The target is a bacterial RES family NAD+ phosphorylase, or possibly one domain of it, and the binder is a 79-residue minibinder.

Target sequence: MASIAKALQFVSLRCPSSLPRLMVQVWRLVKEKYAESAFSGDGARQAGGRFNSPGQPVVYTSESLALAELEILVHLPTSHLLDTYAAFRASLPETSVESLDREALPDDWRANPVPRGVQAVGDEWLQSGRSLALRVPSAVVPAEANVLVNPEHSDIEAVEVDGPFNPEADDRLL

Starting binder sequence: QIEKFRKIFAKLKKSGGKDFTKDELINLYQQVDDELDELKALIFKVADDPDNPDIYTYLQSQYDFFKEFQEYLKQLLKR

Computed backbone of the complex, before any changes:
Amino acid sequence: MASIAKALQFVSLRCPSSLPRLMVQVWRLVKEKYAESAFSGDGARQAGGRFNSPGQPVVYTSESLALAELEILVHLPTSHLLDTYAAFRASLPETSVESLDREALPDDWRANPVPRGVQAVGDEWLQSGRSLALRVPSAVVPAEANVLVNPEHSDIEAVEVDGPFNPEADDRLL
Amino acid sequence: QIEKFRKIFAKLKKSGGKDFTKDELINLYQQVDDELDELKALIFKVADDPDNPDIYTYLQSQYDFFKEFQEYLKQLLKR
């Protein structure tokens, strides 16, 4: 007991934990049936995404709830179906987020169907294991960003998840 | 179960959706979307299994059907 108390005092004097950490908040919408596995990355593992081919889990989040809703809405026939989604907010250290160099993307990165060259960029990042999260541009709103989270990264425990929340989307959106 | 959906899709195409209310089309969209989710998971599970390529081909053909159906429903609901 005494050695633990002494160690904690030593850590407080020398560790940057006495300094505030900068946290970023990101948002993810999932169908309600997947709410208990919202941050597993299983959907992207099964089907792939714009920034990953199938095979390895990755969690797609957005820098704002509004962007997260738009990312879903472009695929829905009506905004009423957002009521069948659950929203989650995640907080992670800013230092854990790598930003993708925009010049690493091929010119057709927004194309549909998704180009293999764009998926390869995210596959390389996932396989490298070098960072917990990767900020990438949104194909829906290119001035804004989505954040990929590697659920198998050793720092995954730094991610704090809150939710579920009701998205409460306005009926006029579609 | 797929035969039920094939009959519904044929009726939809024949009438242009006039036999269905908007709420019924939305409900059908959700049912089709659930079928696609289940098929994605099954196809992923069997993708590396060389023991029965007929199962993979069968599942893929079902997926293609439901995907076409889903796109048709989206078009009806957006007009």

The site on the target has three parts. Lys31 lies on a strand, with Lys33 and Tyr34 in a loop just after it. Arg45, Gln46 and Ala47 form a helical patch near Gly55. A largely nonpolar stretch runs from helical Leu73, Val74 and His75, through a loop of Leu76, Pro77 and Thr78, to Leu81 and Thr84 in another helix. The binder meets this surface with its second and third helices.

All structures here are computed, and every verdict on binding is a prediction rather than a measurement. Each round mutates the best design so far, called the reference, and is compared with it.

## Round 1

Q: What happens when the binder takes K40Q in helix 2 and K74F in helix 3?

A: Predicted affinity increases. Binder Lys40 only grazes target Gln46 and Ala47, whereas Gln40 rests against both and hydrogen bonds to the Gln46 backbone. Binder Phe74 keeps the lysine's contact with target Pro77 and adds Leu76, a natural nonpolar partner for an aromatic ring. Either mutation could be responsible, and both enter the reference.

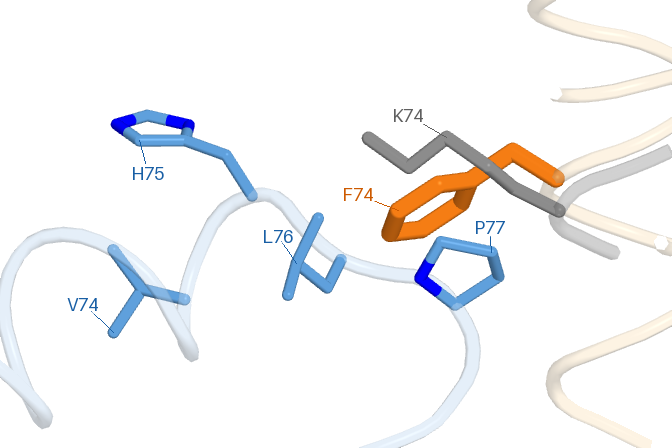
K74F beside target Val74, His75, Leu76 and Pro77, with the old side chain gray, the new one orange and target residues blue. Here and below, any dashes link polar atoms that lie close in one sampled model; the text follows the consensus of the predictions, so the two can differ.

## Round 2

Q: How does D33P, in the binder's second helix, fare?

A: It brings a large predicted loss. Binder Asp33 forms a salt bridge with target Lys31, which proline can touch but cannot pair with by charge. Binder Asp37 also loses its salt bridge to target Lys33. Proline lacks a backbone NH, so it may disturb the helix as well. Asp33 stays.

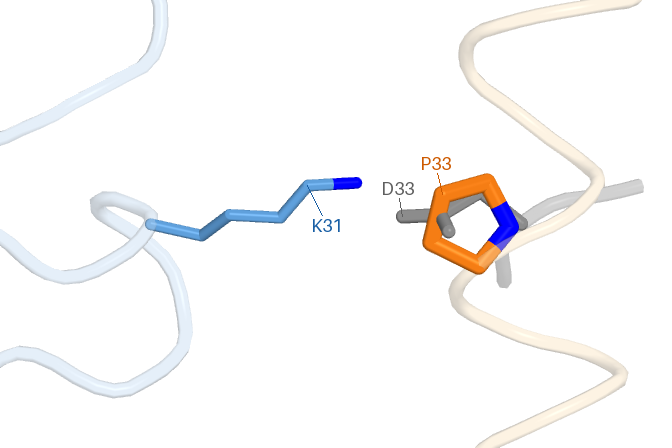
D33P with target Lys31.

## Round 3

Q: What does K78R do in helix 3?

A: The result is a predicted gain. Binder Lys78 simply lies against target Pro77. Arginine keeps that contact and hydrogen bonds to the backbone of target Leu73 and Leu76. Its broad guanidinium group offers several hydrogen bond donors, which probably suits the carbonyls where the target's helix ends. Arg78 joins the reference.

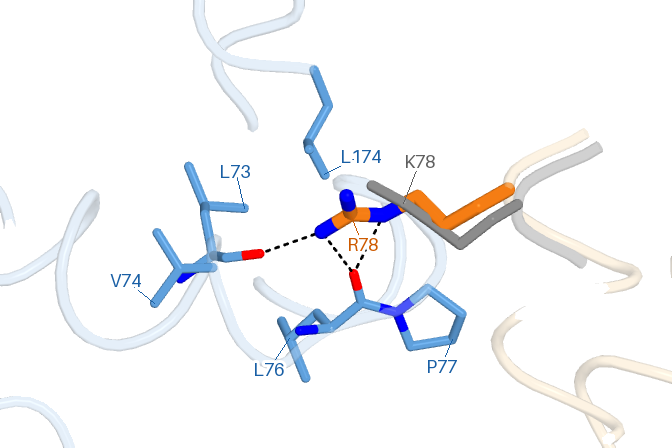
K78R among target Leu73, Val74, Leu76, Pro77 and Leu174.

## Round 4

Q: What comes of combining D34K with R78F?

A: Predicted affinity decreases sharply. The variant cannot be placed reliably on the target, so only the old contacts offer clues. Binder Lys34 puts a positive charge where aspartate pairs with target Lys33, and binder Phe78 cannot supply arginine's hydrogen bonds to the target backbone. Both could matter, and neither is kept.

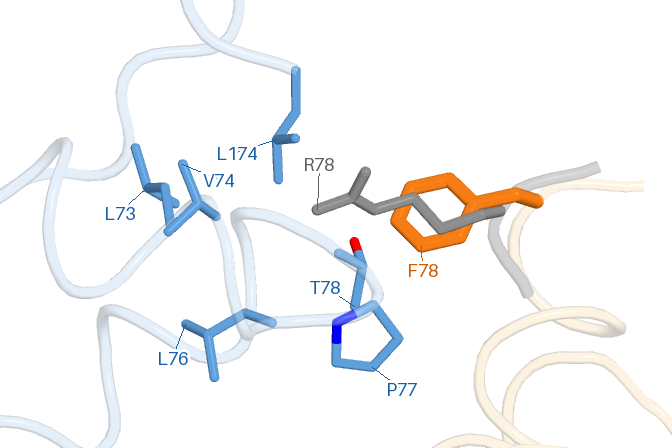
R78F, laid onto the earlier design's pose, with target Leu73, Val74, Leu76, Pro77, Thr78 and Leu174.

## Round 5

Q: Does I26T in helix 2 make a difference?

A: Predicted affinity is essentially unchanged. Binder Ile26 contacts target Thr78 and Leu81, while the smaller, more polar threonine reaches only Leu81. The contact with Thr78 therefore seems to contribute little. The reference keeps isoleucine.

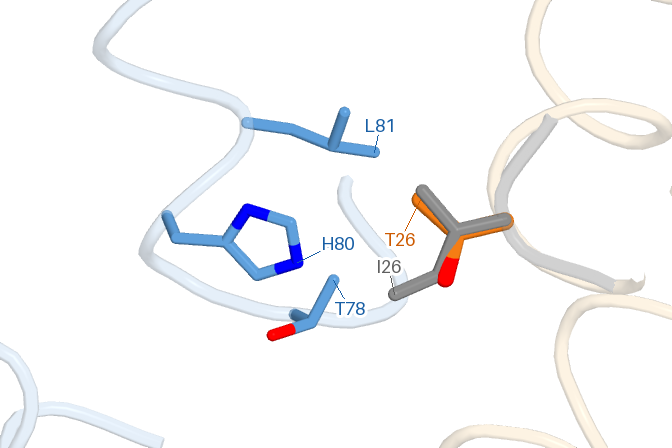
I26T near target Thr78, His80 and Leu81.

## Round 6

Q: How does the binder respond to Q40R and F44H, both in helix 2?

A: The pair gives a predicted loss. Binder Arg40 only brushes target Gln46 and Ala47, without glutamine's hydrogen bond to the Gln46 backbone. Binder His44 still lies against target Arg45 and Gln46, and gains a hydrogen bond to Arg45, but lacks phenylalanine's contact with Gly55. The new bond apparently does not make up for what is given up. The two effects cannot be separated, and both mutations are dropped.

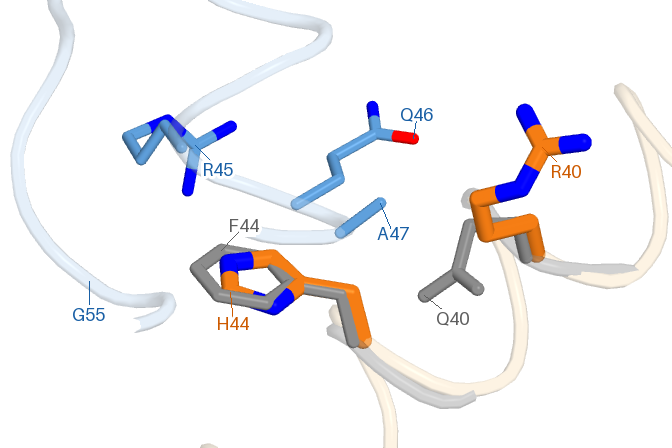
F44H and Q40R with target Arg45, Gln46, Ala47 and Gly55.

## Round 7

Q: What is the effect of R78D?

A: A large predicted loss follows. Binder Asp78 hardly reaches target Pro77, and the hydrogen bonds to the Leu73 and Leu76 backbone disappear. Aspartate is short and accepts hydrogen bonds, making it a poor partner for carbonyl oxygens, which need a donor. Binder Asp37 also loses some close contact with target Lys33. Arg78 remains.

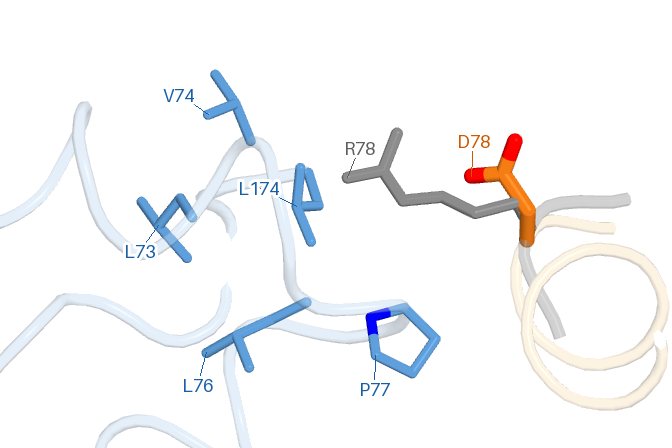
R78D with target Leu73, Val74, Leu76, Pro77 and Leu174.

## Round 8

Q: Where does Y29R, in helix 2, leave the design?

A: Predicted affinity falls steeply, and no dependable bound arrangement emerges. In the reference, binder Tyr29 sits against target Pro77 and Leu81 and hydrogen bonds to the His75 backbone. A flexible, charged arginine is presumably a poor substitute for a ring on this nonpolar surface. The mutation is discarded.

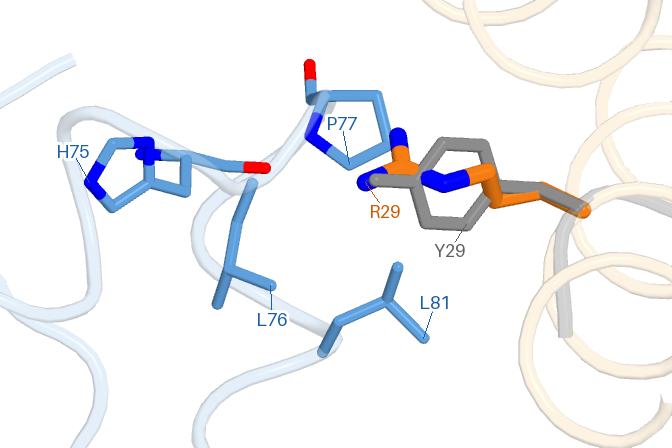
Y29R, laid onto the earlier design's pose, with target His75, Leu76, Pro77 and Leu81.

## Round 9

Q: What about L77I together with R78F in helix 3?

A: Predicted affinity decreases. Binder Ile77 keeps leucine's contact with target Pro77 and adds Thr78. Binder Phe78 also meets Pro77, but makes no hydrogen bonds to the target backbone, and binder Asp37 loses some contact with target Lys33. The missing hydrogen bonds are a plausible cause, in line with round 7, although L77I is never tested alone. The reference stands.

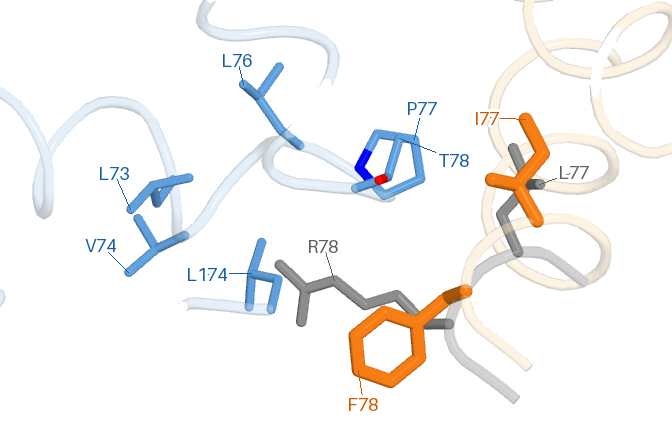
R78F and L77I with target Leu73, Val74, Leu76, Pro77, Thr78 and Leu174.

## Round 10

Q: What does Y29K do?

A: It produces a large predicted loss. As with arginine here, the binder's placement is too uncertain to read new contacts. Lysine removes the ring that covers target Pro77 and Leu81 and brings a charge that is costly to bury, which may explain why the two basic residues behave alike. Tyr29 is retained.

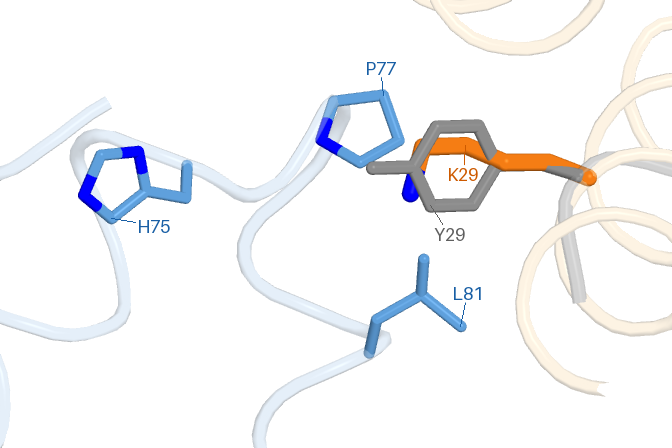
Y29K, laid onto the earlier design's pose, with target His75, Pro77 and Leu81.

## Round 11

Q: How do D34K and F44V work out together?

A: The predicted loss is large. Binder Lys34 scarcely meets target Lys33, so aspartate's salt bridge gives way to neighbouring like charges. Binder Val44 touches only Gln46, where phenylalanine spans target Arg45, Gln46 and Gly55, and binder Gln40 slips off target Ala47. D34K has now appeared in two large predicted losses, but with another mutation each time, so its share is unknown. Neither mutation carries forward.

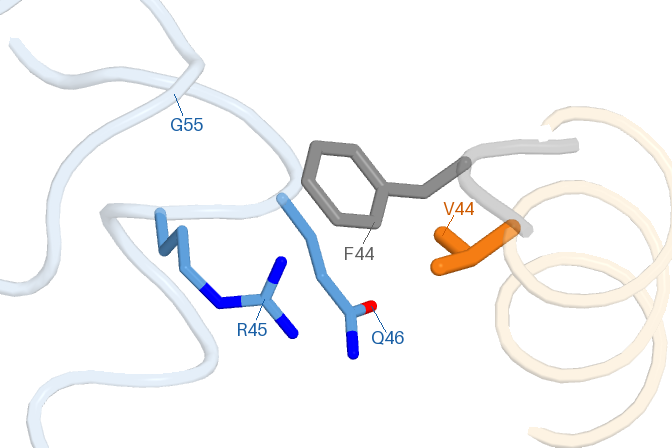
F44V with target Arg45, Gln46 and Gly55.

## Round 12

Q: What follows from F44D in helix 2 and F74L in helix 3?

A: Predicted affinity drops a long way. Binder Asp44 hydrogen bonds to target Gln46 but leaves Arg45 and Gly55. Binder Leu74 touches the same target residues as phenylalanine does in the reference: His75, Leu76 and Pro77. Elsewhere, binder Ile26, Gln40 and Arg78 lose contact with target Leu81, Ala47 and Pro77, respectively, suggesting a wider loosening. The contacts point more toward position 44, without isolating it. Both phenylalanines stay.

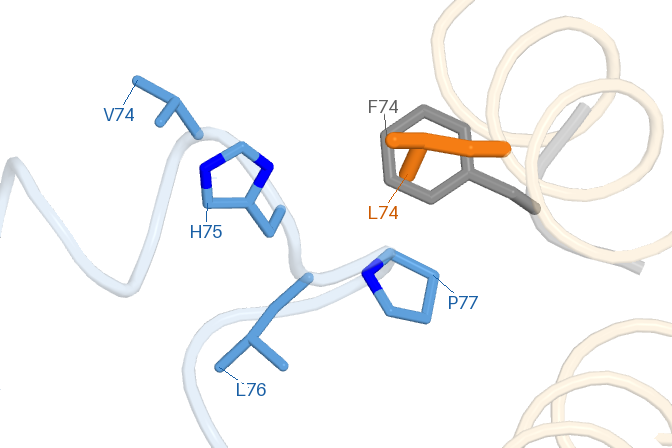
F74L with target Val74, His75, Leu76 and Pro77.

## Round 13

Q: How does Q30Y in helix 2 turn out?

A: There is a predicted loss. Binder Gln30 rests on target Leu81, while tyrosine contacts Thr84 instead. The bulkier ring may not fit where glutamine does, and its new contact seems an inadequate trade. The reference keeps Gln30.

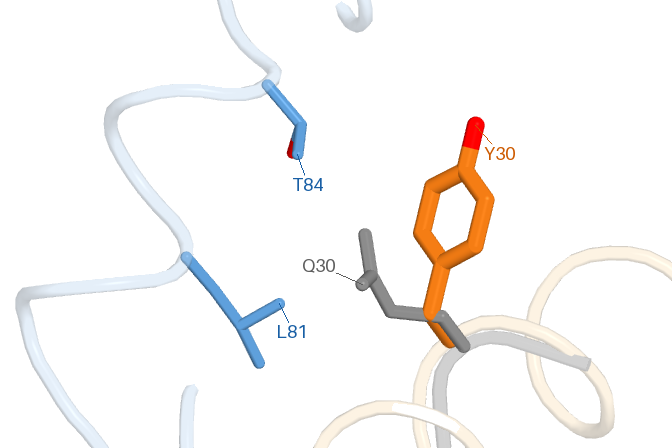
Q30Y with target Leu81 and Thr84.

## Round 14

Q: What is the outcome of D33L?

A: Predicted affinity decreases greatly. Binder Leu33 makes only glancing contact with target Lys31 and cannot form a salt bridge, and binder Asp37 loses some contact with target Lys33. Leucine is comfortable in helices, so the missing negative charge is the simplest explanation covering both this round and D33P. Asp33 is kept.

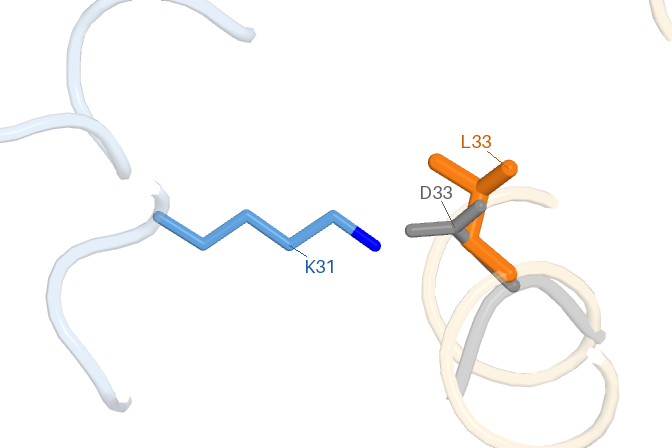
D33L with target Lys31.

## Round 15

Q: What does Y29W bring?

A: Predicted affinity increases. Binder Trp29 gives up tyrosine's hydrogen bond to the target His75 backbone, but keeps the contacts with Pro77 and Leu81 and extends to Leu76. Taken with the arginine and lysine results, this suggests that aromatic surface matters more here than the hydrogen bond. Binder Asp37 again loses some close contact with target Lys33, though their salt bridge holds, so that shift need not mean a predicted loss. Trp29 enters the reference.

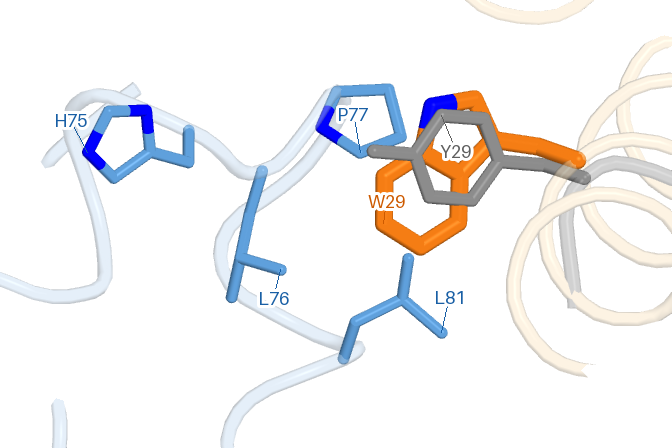
Y29W with target His75, Leu76, Pro77 and Leu81.

## The final design

The best design overall carries Y29W, K40Q, K74F and K78R. It shows a large predicted gain over the starting binder, and its interface is modelled with confidence.

Final binder sequence: QIEKFRKIFAKLKKSGGKDFTKDELINLWQQVDDELDELQALIFKVADDPDNPDIYTYLQSQYDFFKEFQEYLFQLLRR

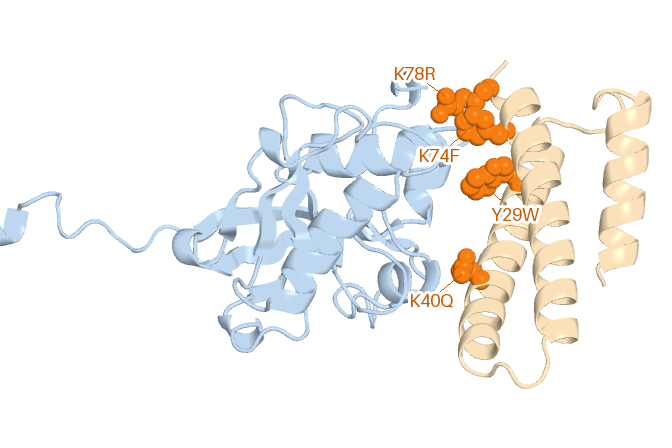
The whole final complex, with the target pale blue, the binder pale orange and the side chains that differ from the start as orange spheres.

## What this target wants

Around target Leu76, Pro77 and Leu81, the predictions favor broad nonpolar coverage. Binder position 29 does best with tryptophan, then tyrosine, while lysine and arginine are to be avoided. Phe74 and Leu77 complete this patch, though neither is tested alone. Binder position 78 favors arginine, which can donate hydrogen bonds to the target backbone at Leu73 and Leu76, and strongly disfavors aspartate. Nearby, position 30 prefers glutamine to tyrosine, and position 26 accepts isoleucine or threonine.

Opposite target Lys31 and Lys33, the predictions favor acidic side chains. The evidence is clearest for binder Asp33, where proline and leucine both bring large predicted losses. Lysine in place of Asp34 looks unfavorable, and Asp37, though never mutated, bridges both target lysines.

At target Arg45, Gln46, Ala47 and Gly55, the favored pairing is binder Gln40, bonding to the backbone, with Phe44 spread across the surface. Every variant with a smaller or more polar residue at 44 shows a predicted loss, though each carries a second mutation.